Scientist: How does a nanobody grip a site where oily phenylalanine, methionine and leucine side chains lie among charged groups and exposed backbone? That is the problem posed by this polyhydroxyalkanoic acid system protein from Hymenobacteraceae.

The target sequence is: MAKTLQYEGIKPEAFDQMKSKLKSFGLDLRENSGGFSEKGVSGKYNYSPENESLVLDELSVGFPASMMLSLDSLQQRMTEIVVQYGGRPKQ

The starting nanobody is: QVKLEESGGGLVQAGRSLRLSCAASEHLDNFVAVGWFRQAPGKERESVAVINLYTGRTSYADSVKGRFTISRDNAKKTLYLQMNSLKPEDTAVYYCAAFTPENLLNPSWGQGTQVTVSS

Colleague: All structures and binding changes here come from computer prediction, with nothing measured at the bench. Numbering runs sequentially along each chain, without an antibody scheme.

At the start, the nanobody's CDR2 loop and nearby framework cover the target's Phe63, Pro64 and Met67. Its CDR3 loop reaches the target's Phe25, Lys39, Met68 and Leu69. Each candidate is built on the current lead and compared with it.

Scientist: What happens with leucine in place of Ser59, in the nanobody's CDR2?

Colleague: Predicted binding is reduced, so the starting design stays. Serine and leucine both rest against the target's Phe63 and Met67, and the nanobody's Val32 gains contact with the target's Met68. A greasier residue looks suited to those neighbours, and the contacts do not explain the loss.

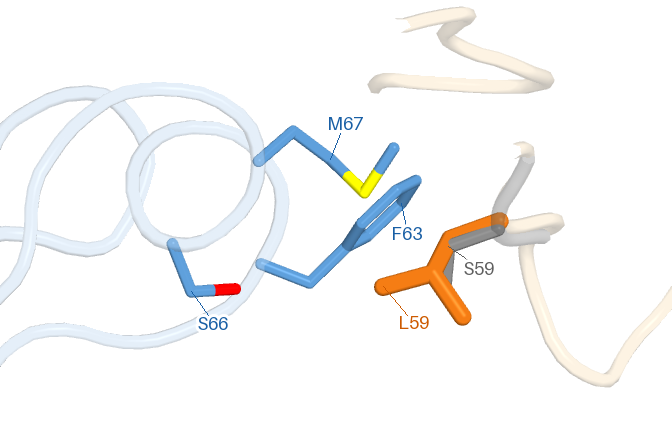
Leucine in place of Ser59 near the target's Phe63, Ser66 and Met67, with the old side chain gray, the new one orange and target residues blue. Here and below, any dashes link polar atoms that lie close in one sampled model; a bond that most other predictions lack is treated as absent in the text.

Scientist: And phenylalanine in place of Glu102 together with leucine in place of Asn103, in CDR3?

Colleague: The pair is predicted to impair binding and is dropped. The original polar residues only graze the target's Ser24 and Phe25, and the replacements cannot be placed reliably. These positions may be too exposed to reward hydrophobic groups, though either mutation could be responsible.

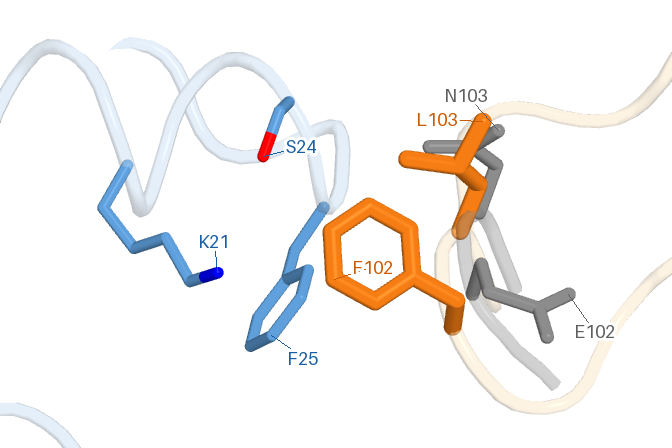
Phenylalanine in place of Glu102 and leucine in place of Asn103, with the target's Lys21, Ser24 and Phe25.

Scientist: What about CDR1, with isoleucine in place of Val32 and glycine in place of Ala33?

Colleague: Predicted binding is improved, and this becomes the current lead. Valine only brushes the target's Met68, whereas the larger isoleucine settles against it. Position 33 stays at the fringe of that methionine, and the nanobody's Leu105 picks up the target's Glu38. Extra hydrophobic contact could help, as could the room or flexibility glycine brings, so the credit belongs to the pair.

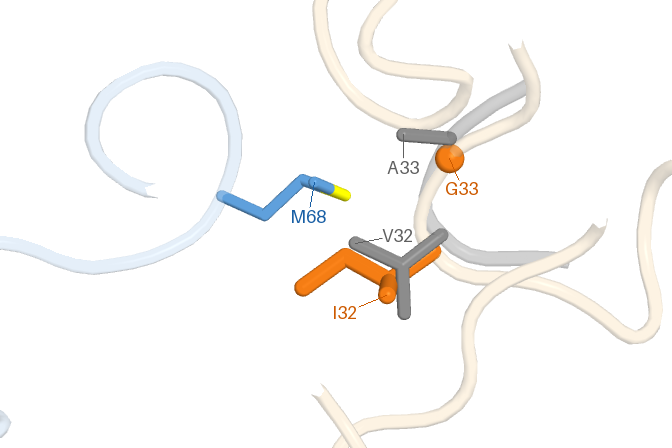
Isoleucine in place of Val32 and glycine in place of Ala33, beside the target's Met68.

Scientist: How does arginine in place of Pro101, in CDR3, fare?

Colleague: It leaves predicted binding essentially unchanged, and proline stays. Both residues hydrogen-bond through their backbone to the target's Arg77. The new arginine adds a salt bridge to the target's Glu80, but also brings positive charge close to Arg77. Attraction and repulsion may roughly cancel.

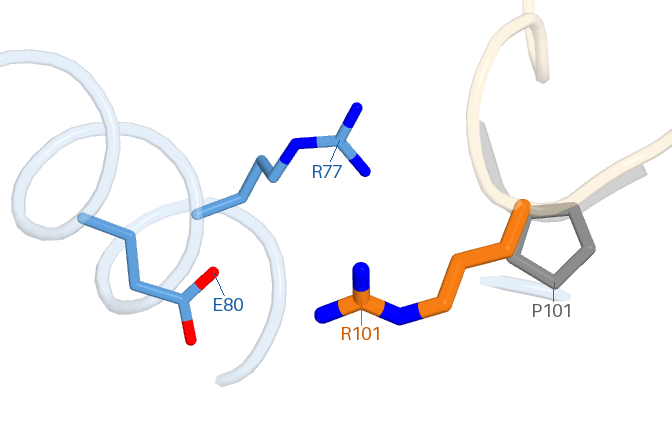
Arginine in place of Pro101, with the target's Arg77 and Glu80.

Scientist: Suppose the same loop has alanine in place of Leu104?

Colleague: Predicted binding is sharply reduced, so leucine is kept. It nestles among the target's Phe25, Met68 and Leu69, while alanine has no dependable modelled position. A lone methyl group probably cannot span that hydrophobic cluster.

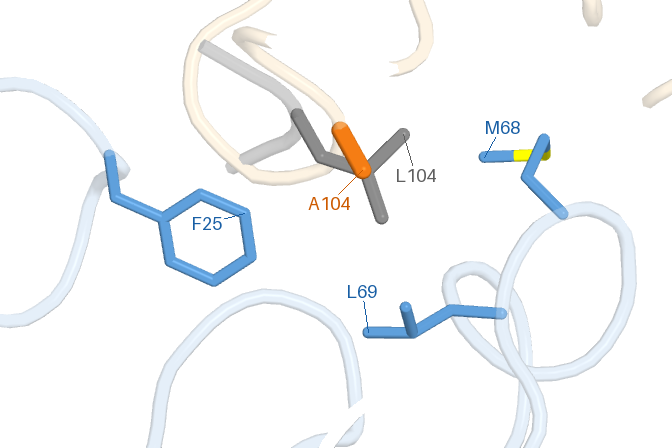
Alanine in place of Leu104, with the target's Phe25, Met68 and Leu69.

Scientist: What does isoleucine in place of Pro107, also in CDR3, do?

Colleague: It is predicted to impair binding severely and is set aside. Proline lies against the target's Lys39, whose long hydrocarbon stem offers a nonpolar surface. With isoleucine the arrangement becomes uncertain. Since both are nonpolar, I suspect proline's ring matters for its shape or for restraining the loop.

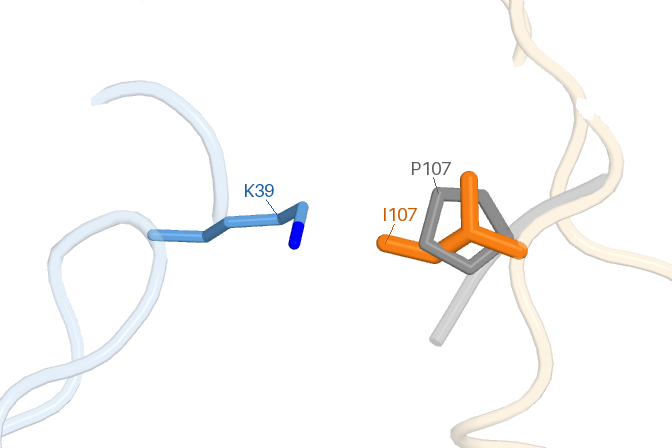
Isoleucine in place of Pro107, laid onto the earlier design's pose beside the target's Lys39.

Scientist: And aspartate in place of Glu102?

Colleague: Predicted binding is reduced, and glutamate remains. Both acids make only glancing contact with the target's Ser24, Phe25 and Arg77. The charge is the same and the side chain one carbon shorter, so reach may matter, but the contacts show no clear cause.

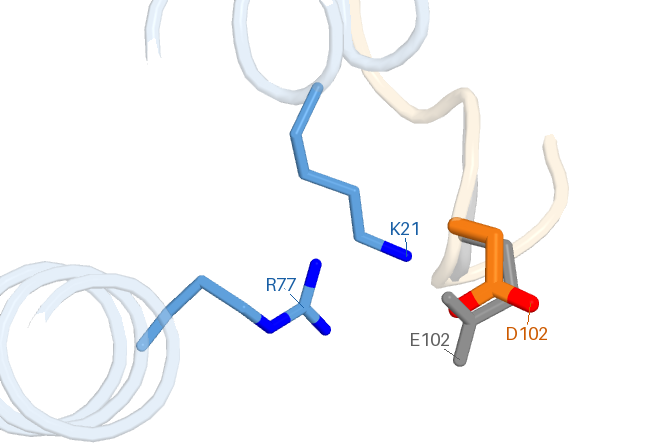
Aspartate in place of Glu102, with the target's Lys21 and Arg77.

Scientist: What about glutamine in place of Ile32, combined with glycine in place of Leu104?

Colleague: That candidate is predicted to impair binding greatly and goes no further. In the current lead, both original residues touch the target's Met68, and leucine also meets Phe25 and Leu69. Neither replacement can be located with confidence. Given the alanine result, losing leucine could be enough, so we learn little about glutamine.

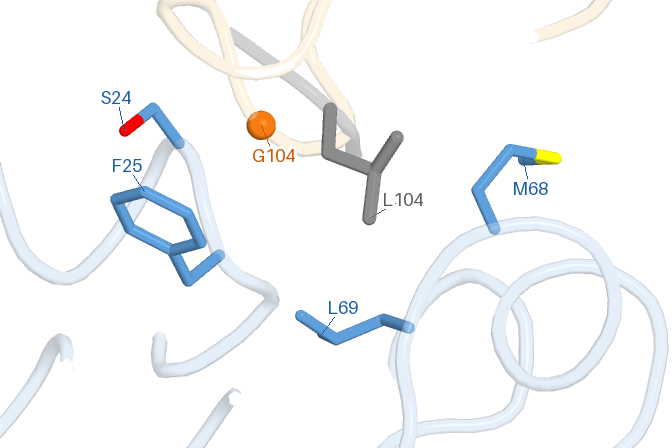
Glycine in place of Leu104, with the target's Ser24, Phe25, Met68 and Leu69.

Scientist: How about glutamine in place of Leu105, in CDR3?

Colleague: Predicted binding is heavily reduced, so Leu105 stays. It fits against the target's Phe25, Gly26, Leu27, Glu38 and Val41, with backbone hydrogen bonds to Phe25 and Lys39. The prediction gives glutamine no trustworthy placement. Its polar amide probably suits this largely nonpolar niche poorly, and leucine's fit may be what holds the backbone in position to bond.

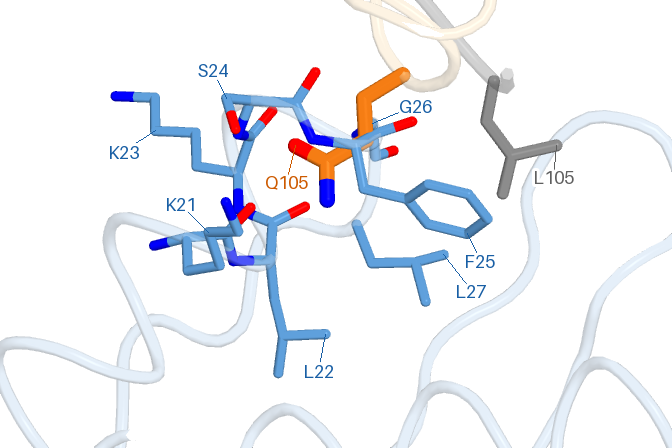
Glutamine in place of Leu105, laid onto the earlier design's pose beside the target's stretch from Lys21 to Leu27.

Scientist: In CDR2, what comes of threonine in place of Leu53 plus arginine in place of Ser59?

Colleague: Together they are predicted to improve binding, and both enter the current lead. Position 53 makes no lasting contact with the target as either residue. Arginine lies against the target's Phe63 and Met67, as serine does. Its long stem might cover them while its charged tip stays in water, an option leucine lacks. Threonine might instead help indirectly, and this candidate cannot separate the two.

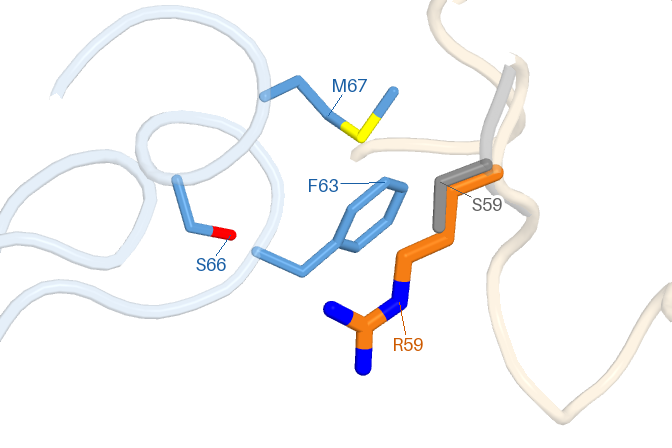
Arginine in place of Ser59, with the target's Phe63, Ser66 and Met67.

Scientist: What follows from valine in place of Phe99, in CDR3?

Colleague: Predicted binding is greatly reduced, and phenylalanine is retained. Valine still touches the target's Met68, but the nanobody sits differently. Its Ile32 moves from Met68 to the target's Arg77, and its framework Phe37 trades the target's Lys39 and Pro64 for Met67 and Met68. The large ring may act as a spacer that sets how the surfaces meet.

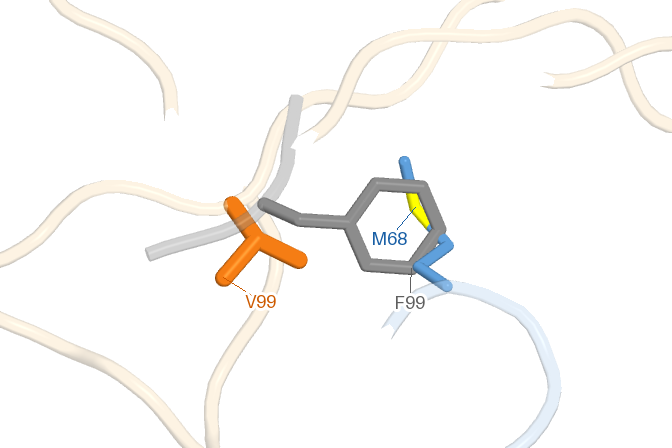
Valine in place of Phe99 near the target's Met68, with the old binder laid onto the new pose.

Scientist: And leucine in place of Asn52, in CDR2, along with arginine in place of Leu104?

Colleague: This combination is predicted to impair binding badly and is discarded. Asparagine's hydrogen bond to the backbone of the target's Met67 gives way to simple nonpolar contact. Arginine bonds to the target's Met68 backbone but lacks leucine's fit among Phe25, Met68 and Leu69. The nanobody also loses the Pro101 bond to Arg77, the Leu105 contact with Glu38 and the Trp109 contact with Lys39. Either mutation could contribute, as each changes the chemistry of an existing contact.

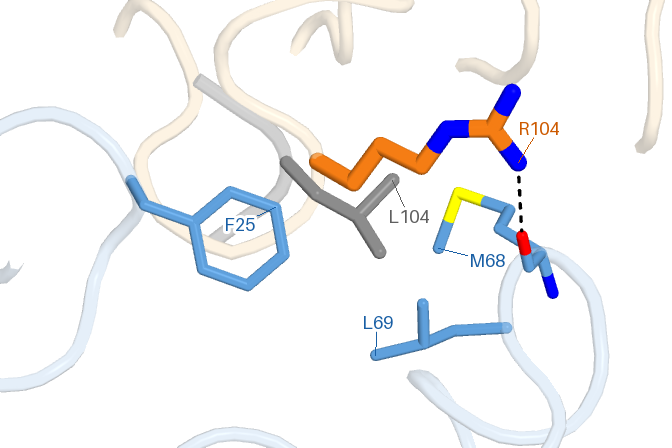
Arginine in place of Leu104, with the target's Phe25, Met68 and Leu69.

Scientist: What about arginine in place of Asn103?

Colleague: Predicted binding is improved, making this the current lead. Like asparagine, arginine only skims the target's Ser24 and Phe25. A flexible, charged side chain is plausible at a water-exposed edge, but no new contact accounts for the gain.

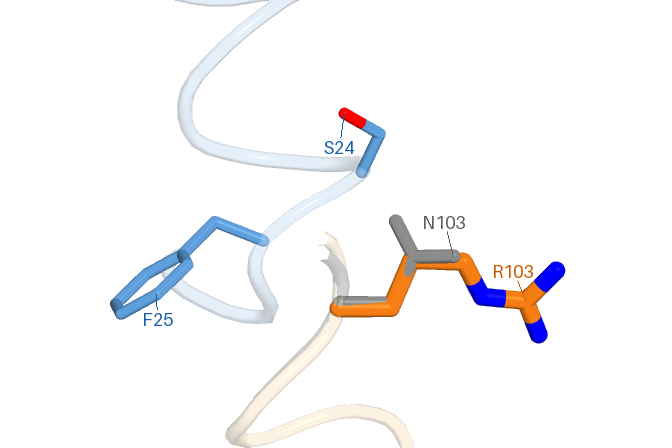
Arginine in place of Asn103, with the target's Ser24 and Phe25.

Scientist: How does isoleucine in place of Phe99 compare?

Colleague: It is predicted to impair binding strongly, so phenylalanine stays. Isoleucine touches the target's Leu69 as well as Met68, but the nanobody moves. Its Asn52 gains a hydrogen bond to the target's Ser73, its Arg59 bonds to the Ser66 backbone, and its Phe37 reaches Met68. Meanwhile Ile32 leaves Met68, Phe37 leaves Pro64 and Ser47 leaves Phe63. As with valine, a smaller branched residue seems unable to preserve the seating, and the new bonds do not compensate.

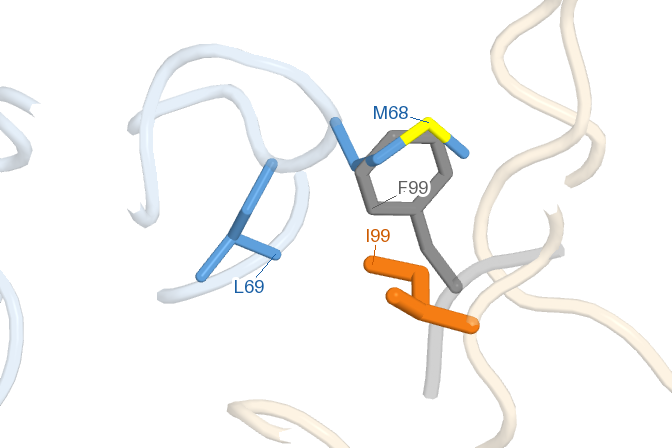
Isoleucine in place of Phe99 near the target's Met68 and Leu69, with the old binder laid onto the new pose.

Scientist: What if we have serine in place of Arg59 and isoleucine in place of Leu104?

Colleague: Predicted binding is reduced, and neither is adopted. Serine keeps arginine's contacts with the target's Phe63 and Met67. Isoleucine keeps the target's Phe25 and Met68 but misses Leu69. The nanobody's Val50 also loses Phe63, while its Asn106 gains a hydrogen bond to the target's Ser24 backbone. Leucine's branching may fit better, but removing arginine could also explain the decline.

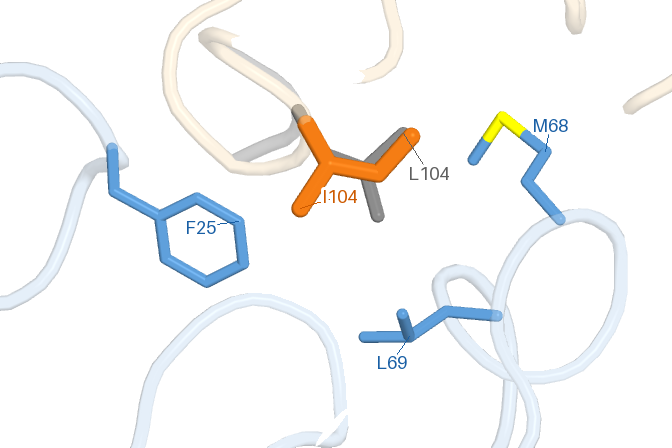
Isoleucine in place of Leu104, with the target's Phe25, Met68 and Leu69.

Scientist: And alanine in place of Ile32?

Colleague: Predicted binding is about unchanged, so isoleucine stays. Alanine still meets the target's Met68, suggesting that bulk here is dispensable. That hints that Gly33 matters in the earlier CDR1 gain, although no candidate tests it alone.

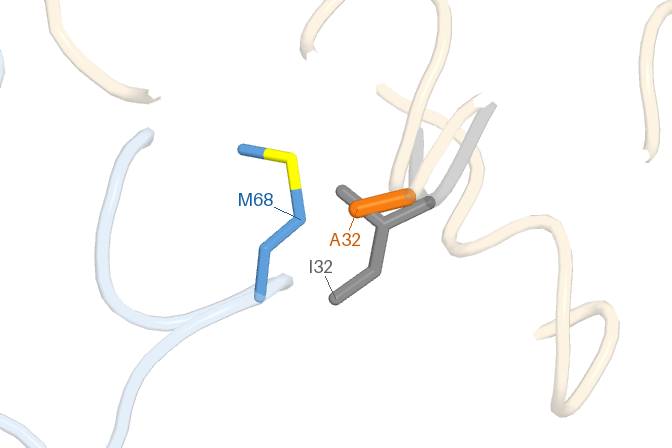
Alanine in place of Ile32, beside the target's Met68.

Scientist: Which design comes out best overall?

Colleague: The one carrying Ile32, Gly33, Thr53, Arg59 and Arg103. Its predicted binding is greatly improved over the start, and its interface is modelled with confidence.

Its sequence is: QVKLEESGGGLVQAGRSLRLSCAASEHLDNFIGVGWFRQAPGKERESVAVINTYTGRTRYADSVKGRFTISRDNAKKTLYLQMNSLKPEDTAVYYCAAFTPERLLNPSWGQGTQVTVSS

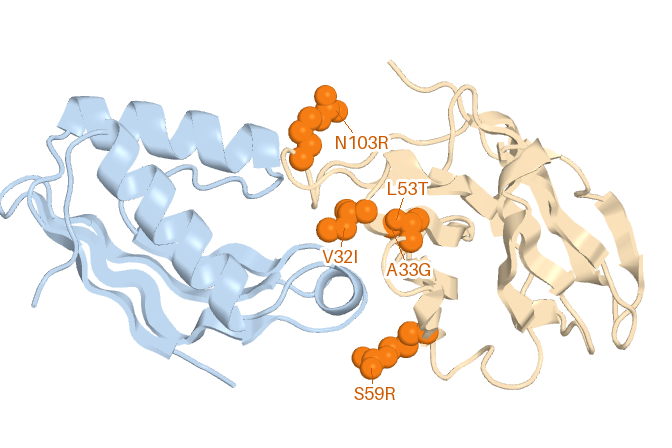
The final complex, with the target pale blue, the nanobody pale orange and side chains that differ from the start as orange spheres.

Scientist: So what does this target want from a binder?

Colleague: The predictions favor a closely fitted hydrophobic core from CDR3. That means leucine at 104 against the target's Phe25, Met68 and Leu69, and leucine at 105 beside Leu27 and Val41, with its backbone hydrogen bonds intact. They also favor phenylalanine at 99 against Met68 and proline at 107 against Lys39. The nanobody's Phe37, Ser47, Val50 and Arg59 cover the target's Phe63, Pro64 and Met67 patch, with Asn52 bonding to its backbone, though most of these are not tested singly.

At the rim, the predictions favor polar residues, with glutamate at 102 and arginine at 103, while position 32 accepts alanine or isoleucine. They argue against shrinking the core residues, making them polar, or assuming that extra grease or a new salt bridge at the edge will help.